User: The target is an acyl carrier protein from Planctomycetota.

Target sequence: MKNPLVIEQELLEFVSQNADYTGEMDKTVDLIDESILDSLLVTDLALFIESSYGVTLGVGDISPGKMRSVERIAQLVCTKLEKAAKAA

Starting binder: SEEEIEEEIEKFKVLYRILLRNVKSEEVRRRAIEAVKAILETDEYEELIEAFEDESIRMVLYFMAEKMRRIRRLVRRLRQ

Predicted complex (target, then binder):
């Protein structure tokens, strides 16, 4: 399984490149309060996550608690990868 | 352009797939489908969305509504 810190960095890079945000992006920036996570970013992010890590997203994954920051999104991805590894 | 519209429609479908994946009951699924139909056909869907207790469902539905508004803007521009 890919290193969680590498996953977090990849997600940070993706959000940094694809978000309409001029401040300094770090893993703790509140994507919801800053209005960074919108319909454009959330869709592209979901597709990136599914294609890059081979996981599937359901409605429970798209919540303020799980999507609030890059740090939280990385935790979501790692949890799904751990579950996928156990089911195999 | 027509390509932009097609891309946004495919992305709307991505959100719809996510919305319905792992929904816990047939009643919630039926109401979610009803809310999506309202998004597609009207501008009057907020009450349907706010009736959901599940914060995740509301969040995805609001993203879908926002994307449908974008699709409508793109269609209007194409017609000009």
């Amino acid at each position: 399984m890919k290193n969680p810190l590498v996953i977090e960095q990849e997600l940070l890079e993706f959000v940094s490149q694809n978000a309409d945000y001029t401040g300094e992006m770090d893993k703790t920036v509140d994507l919801i309060d800053e209005s960074i996570l919108d319909s454009l970013l959330v869709t592209d992010l979901a597709l990136f996550i599914e294609s890059s890590y081979g996981v599937t997203l359901g409605v429970g994954d798209i919540s303020p608690g799980k999507m609030r920051s890059v740090e939280r999104i990385a935790q979501l991805v790692c949890t799904k990868l751990e579950k996928a590894a156990k089911a195999a | 352009s027509e390509e932009e519209i097609e891309e946004e429609i495919e992305k709307f479908k991505v959100l719809y797939r996510i919305l319905l994946r792992n929904v816990k009951s047939e009643e919630v699924r039926r109401r979610a489908i009803e809310a999506v139909k309202a998004i597609l056909e009207t501008d009057e869907y907020e009450e349907l969305i706010e009736a959901f207790e599940d914060e995740s469902i509301r969040m995805v539905l609001y993203f879908m509504a926002e994307k449908m508004r974008r699709i409508r803007r793109l269609v209007r521009r194409l017609r000009q």

Expert: Every structure and binding outcome here is predicted, not measured.

User: Does binding get better or worse with N22G/K67E?

Expert: Better, most likely. In the binder's fourth helix, Lys67 rests against target Ser39 and Thr43, whereas Glu67 hydrogen-bonds to Ser39. Binder loop position 22 only grazes the target as either Asn or Gly. The new bond may help, though the edits are not separated and binder Lys11 loses its salt bridge to target Asp44. This design becomes the parent.

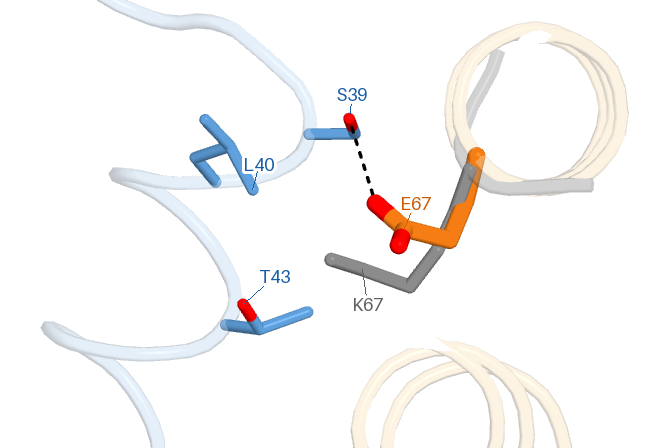
K67E near target Ser39, Leu40 and Thr43, with the old side chain gray, the new one orange and target residues blue. Here and below, any dashes link polar atoms that lie close in one sampled model; the text goes by what most predictions agree on, which may be fewer bonds.

User: Is V14I/R21H predicted to bind less well than the parent?

Expert: No, comparable binding is predicted, and the parent stays. In the binder's first helix, Ile14 meets target Leu47 just as Val14 does. In the loop, His21 gives up the arginine's salt bridge to target Glu50 and hydrogen bond to Leu57, but pairs backbones with Val59, which may compensate.

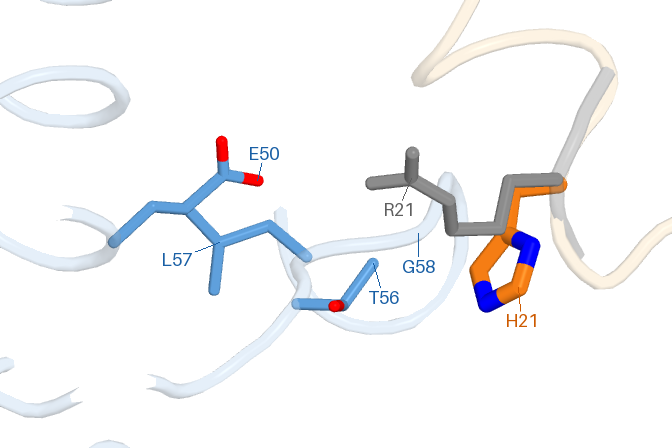
R21H beside target Glu50, Thr56, Leu57 and Gly58.

User: Would you expect E66A/E67S to loosen the hold?

Expert: No, the predicted hold is about the same, so neither edit is kept. Both shorter binder residues lose their hydrogen bonds to target Ser39. However, Ala66 also removes a negative charge near target Asp38, and that relief may offset the loss.

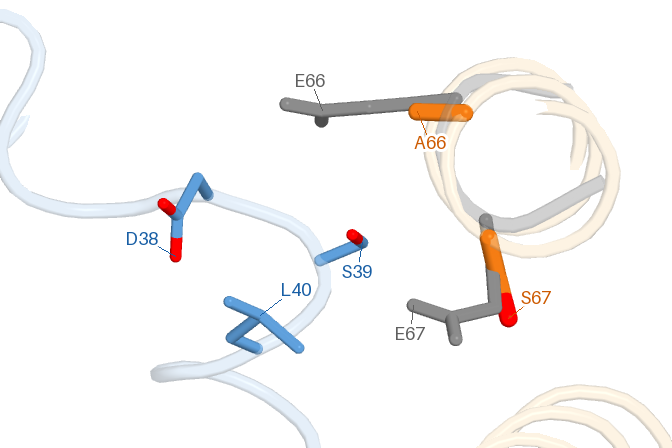
E66A/E67S beside target Asp38, Ser39 and Leu40.

User: Does E55F/E66I/R70L reduce how well the binder holds on?

Expert: Yes, the modelled hold is greatly reduced. Binder Phe55 lies against target Pro64 as the glutamate does, but Ile66 and Leu70 cannot form side-chain hydrogen bonds. Both positions lose their bonds to target Ser39, and position 70 leaves Leu40. This patch probably prefers polar partners.

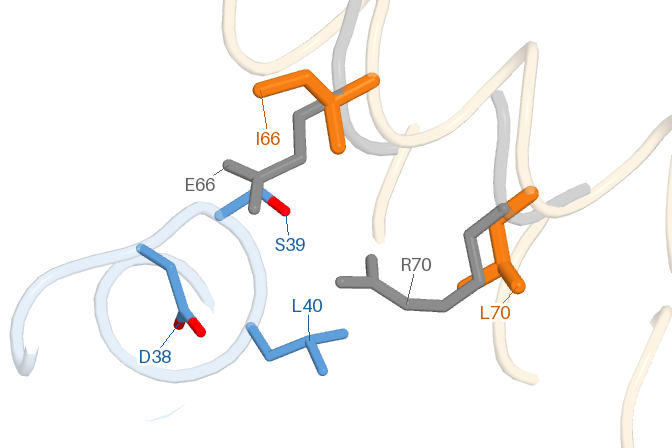
E66I/R70L near target Asp38, Ser39 and Leu40.

User: Give a verdict on E8M/I18V/F63I: tighter, looser or the same?

Expert: Far looser, by prediction, with no reliable placement of the binder. In the parent, Glu8 merely brushes target Leu40, Ile18 sits on Gly58 and pairs backbones with Val59, and Phe63 covers Leu37, Asp38, Ser39 and Val42. Shrinking those two hydrophobic residues plausibly leaves gaps.

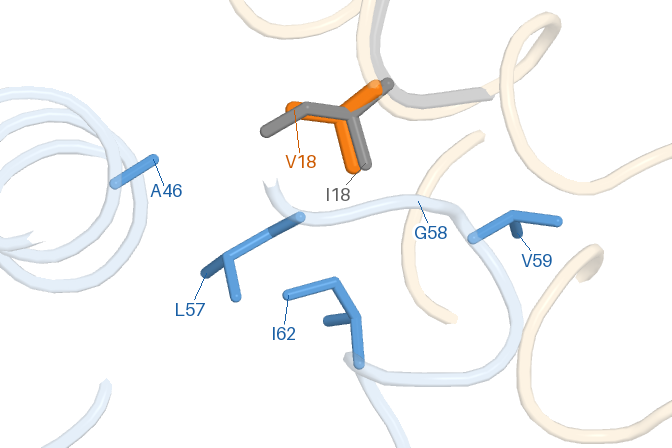
I18V among target Ala46, Leu57, Gly58, Val59 and Ile62.

User: I only have budget for improvements. Does V60T/R70L qualify?

Expert: It doesn't; predicted binding goes down. Binder Val60 nestles against target Val59 and Ile62, which the more polar Thr60 hardly reaches. Leu70 loses the arginine's bond to target Ser39 and most of its contact with Leu40. Binder Arg17 and Arg21 also lose their salt bridges to target Glu50. Either edit could be responsible.

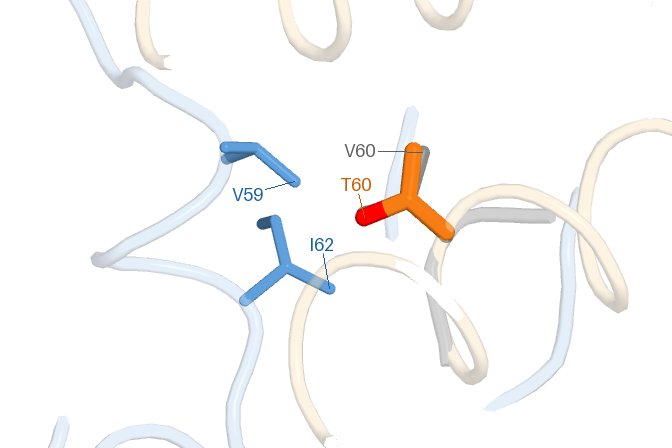
V60T beside target Val59 and Ile62.

User: Is binding better or worse with E66Q/E67Q?

Expert: Most likely better, and this becomes the parent. Binder Gln66 keeps the hydrogen bond to target Ser39's backbone without placing a like charge beside Asp38. Gln67 keeps its bond to Ser39 and now also packs against it. Neutral amides seem to suit this spot by preserving the bonds without the repulsion.

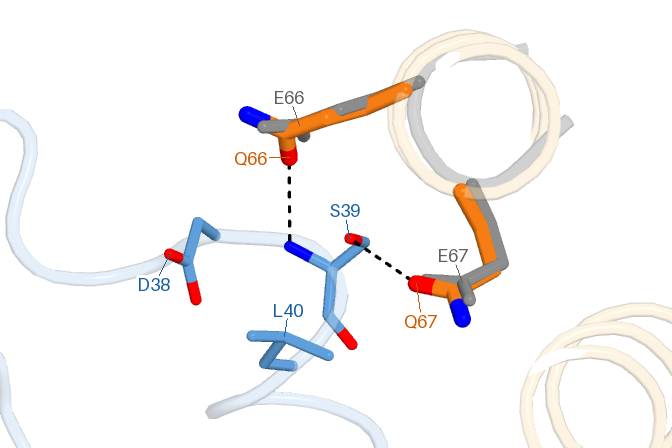
E66Q/E67Q beside target Asp38, Ser39 and Leu40.

User: Is weaker binding expected from S56H/Q67E/R70A?

Expert: Yes, much weaker binding is predicted, and no dependable complex emerges. The parent's small Ser56 sits against target Val59, where histidine may be too bulky. Glu67 restores a negative charge by target Ser39, and Ala70 removes the long side chain that reaches Leu40. Their shares of the damage are unknown.

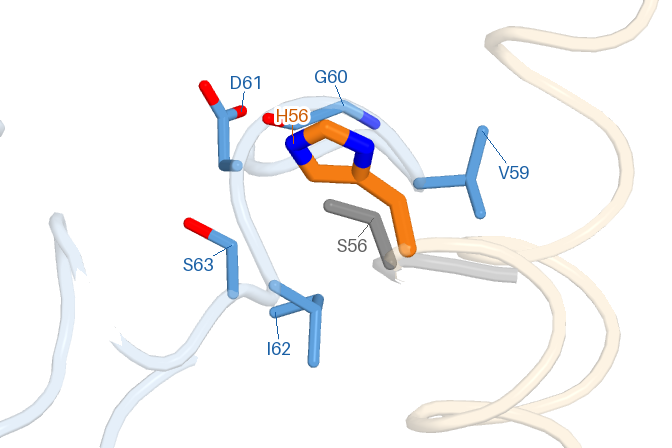
S56H beside the target stretch from Val59 to Ser63.

User: Do you expect E2L/V23I/L74A to loosen the hold?

Expert: No, it is predicted to tighten it, making this the new parent. Binder positions 2 and 74 have no lasting target contact before or after, and loop position 23 only skims target Val59 either way. Binder Arg21 gains a backbone hydrogen bond to Val59, but the edited residues' own contacts don't explain the gain.

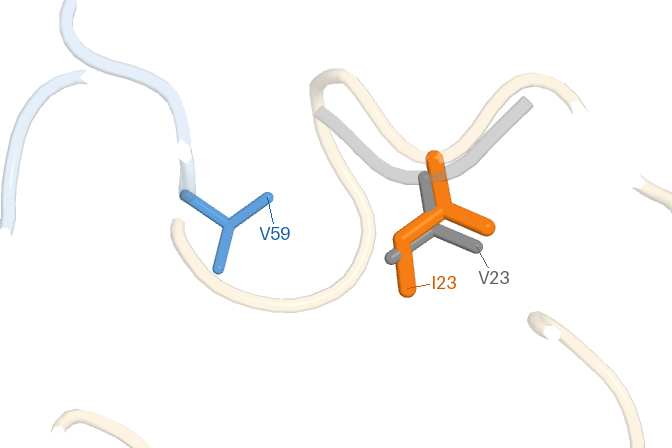
V23I near target Val59.

User: Does L40I/M59F weaken the binder's grip?

Expert: No, the computed grip is essentially unaffected, and the parent stands. Binder position 40, in the second helix, stays off the interface. Binder Phe59 keeps the methionine's contacts with target Ile62, Ser63 and Pro64 and adds Ile32 and Leu37. The ring seems to fit, but binder Arg21 and Ser56 lose hydrogen bonds to the target backbone, perhaps cancelling any benefit.

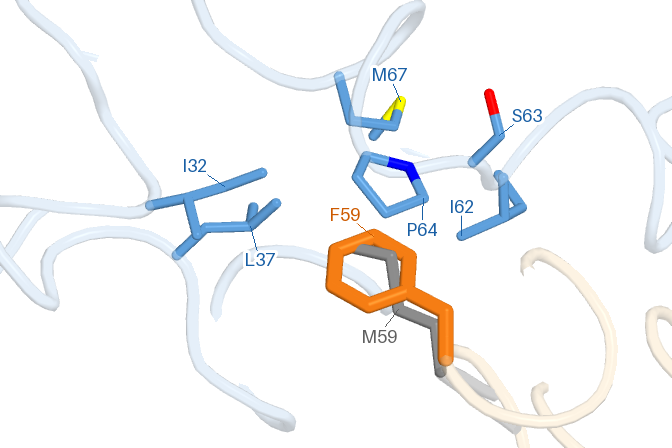
M59F among target Ile32, Leu37, Ile62, Ser63, Pro64 and Met67.

User: Your verdict on I18F/Q67E: tighter, looser or the same?

Expert: Much looser, in the prediction. Binder Phe18 keeps the backbone bond to target Val59 but trades Gly58 for Ala46, Glu50, Leu57 and Ile62. Meanwhile, binder Ser56 and Met59 lose their contacts with target Ile62, so the ring may be crowding its neighbours. Glu67 still bonds to target Ser39 but no longer packs there, and may share the blame.

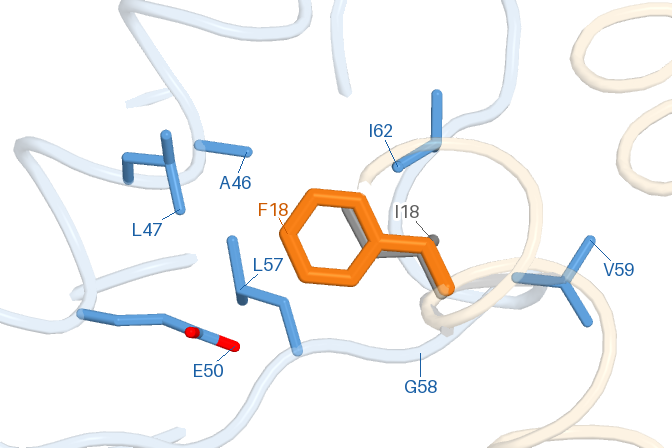
I18F among target Ala46, Glu50, Leu57, Val59 and Ile62.

User: Does L15E/E55L/Q66I earn a place in my budget?

Expert: It doesn't; predicted binding falls sharply, leaving the binder's position uncertain. In the parent, Leu15 leans on target Thr43, Glu55 on Pro64, and Gln66 hydrogen-bonds to Ser39. Putting a charge at a packing position and a hydrocarbon at a hydrogen-bonding one could each be costly.

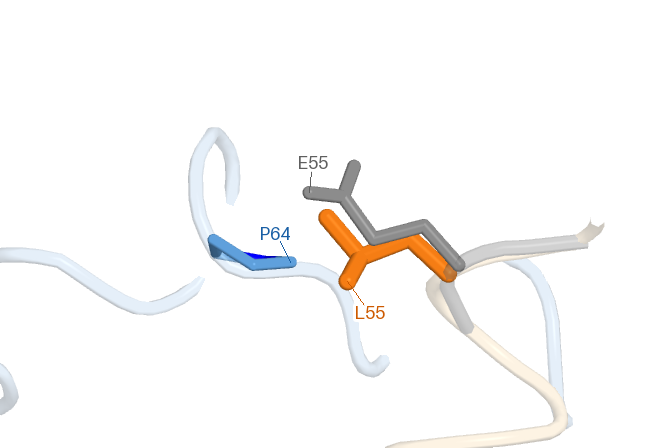
E55L near target Pro64, with the variant laid onto the parent's pose.

User: Which way does binding go with V14Y/Q66H/R70L?

Expert: Worse, most likely. Binder Tyr14 keeps the valine's contacts with target Thr43 and Leu47 and adds hydrogen bonds to Glu50 and the backbone of Ala46 and Leu47. Leu70 still touches target Leu40, but His66 loses the glutamine's bond to Ser39's backbone, and binder Gln67 stops packing there. Losses around Ser39 may outweigh the tyrosine's gains.

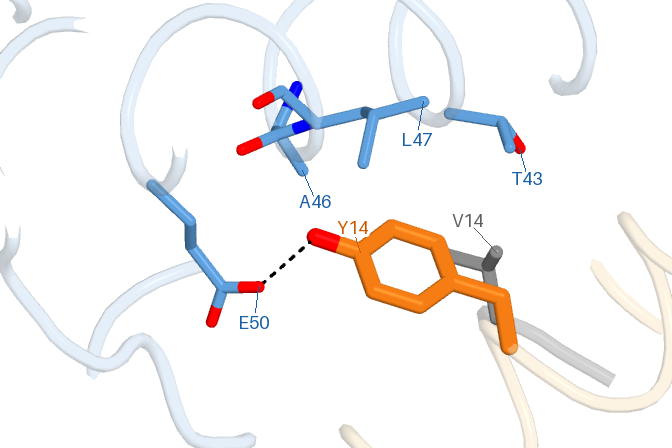
V14Y beside target Thr43, Ala46, Leu47 and Glu50.

User: Would L15Y/I18T/V60M be expected to bind less well?

Expert: Yes, far weaker binding is predicted, with no trustworthy docked arrangement. The parent's Leu15 meets target Thr43, Ile18 meets Gly58 and Val59, and Val60 meets Val59 and Ile62. Enlarging positions 15 and 60 while making 18 smaller and polar probably spoils this hydrophobic fit.

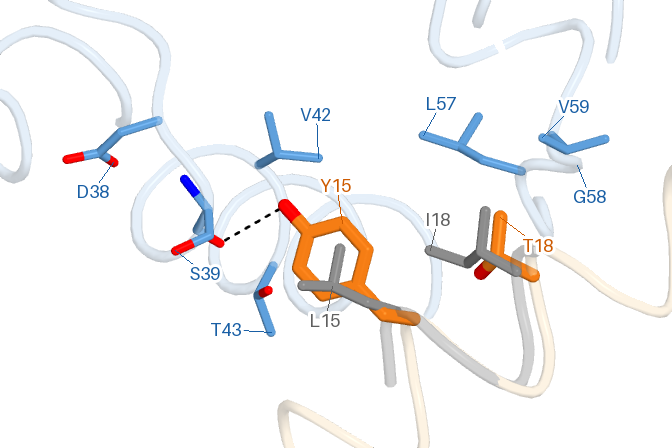
L15Y/I18T near target Val42, Thr43, Leu57, Gly58 and Val59.

User: Would you expect L19I/I23G to loosen the hold?

Expert: Yes, the modelled hold loosens. Binder position 19 grazes target Val59 with either residue, while Gly23 loses the isoleucine's faint contact there. Binder Arg21 also loses its backbone bond to Val59. Glycine may make the loop too flexible, though such light contacts settle little.

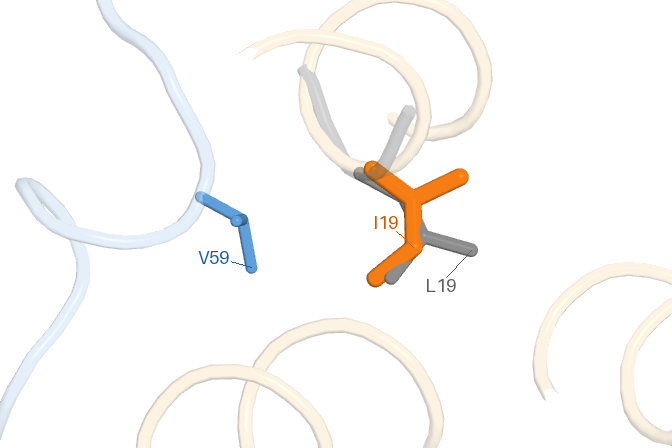
L19I near target Val59.

User: Does E55G/F63N reduce the hold?

Expert: Yes, the predicted hold drops steeply, and the binder finds no convincing position. Gly55 removes the side chain resting on target Pro64 and may destabilize the binder's helix. Small, polar Asn63 is unlikely to replace a ring spanning target Leu37, Asp38, Ser39, Val42 and Ile62.

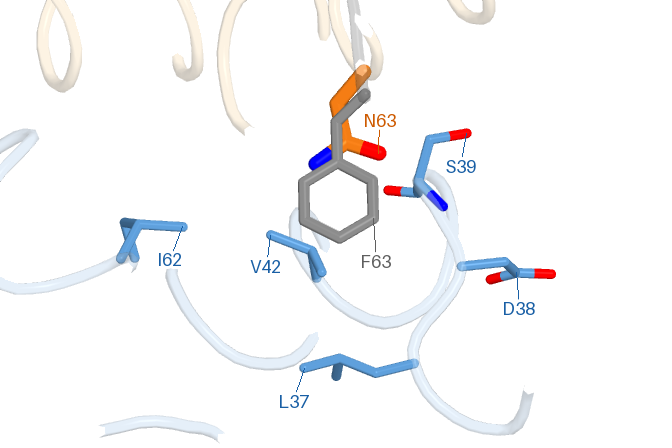
F63N among target Leu37, Asp38, Ser39, Val42 and Ile62.

User: Which design is best overall, and what does this target want?

Expert: The best carries E2L/N22G/V23I/E66Q/K67Q/L74A. It is predicted to bind far better than the start, with a confidently modelled interface.

Final binder: SLEEIEEEIEKFKVLYRILLRGIKSEEVRRRAIEAVKAILETDEYEELIEAFEDESIRMVLYFMAQQMRRIRRAVRRLRQ

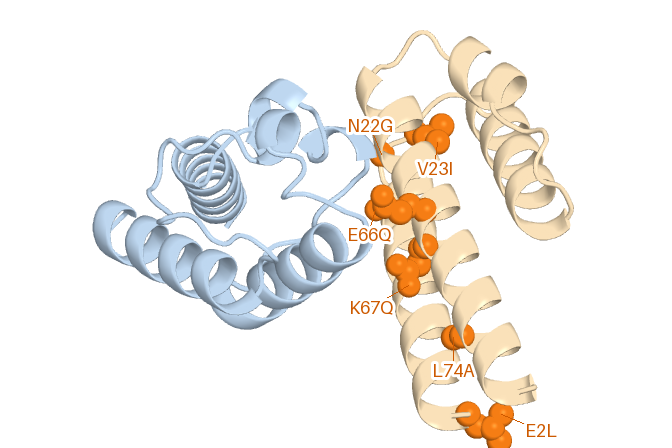
The final complex, with the target pale blue, the binder pale orange and side chains that differ from the start as orange spheres.

The predictions favor a closely fitted hydrophobic centre. Binder Phe63 lies over target Leu37, Val42 and Ile62, with binder Ile18 and Val60 along the target's Gly58 to Ile62 stretch. Binder Val14 and Leu15 meet the target helix bearing Thr43 and Leu47. Binder positions 14 and 59 appear to tolerate Ile and Phe, respectively.

Around that centre, they favor neutral hydrogen-bonding side chains, Gln66 and Gln67, at target Ser39, with binder Arg70 reaching Leu40. Binder Lys11 pairs with target Asp44, and Arg17 and Arg21 with Glu50, although those bridges can be lost without an overall penalty.

They disfavor negative charge near target Asp38 and replacement of binder Ile18, Val60, Phe63 or Arg70, though each was only changed alongside other edits. Extra contacts from a larger ring are no guarantee of better predicted binding.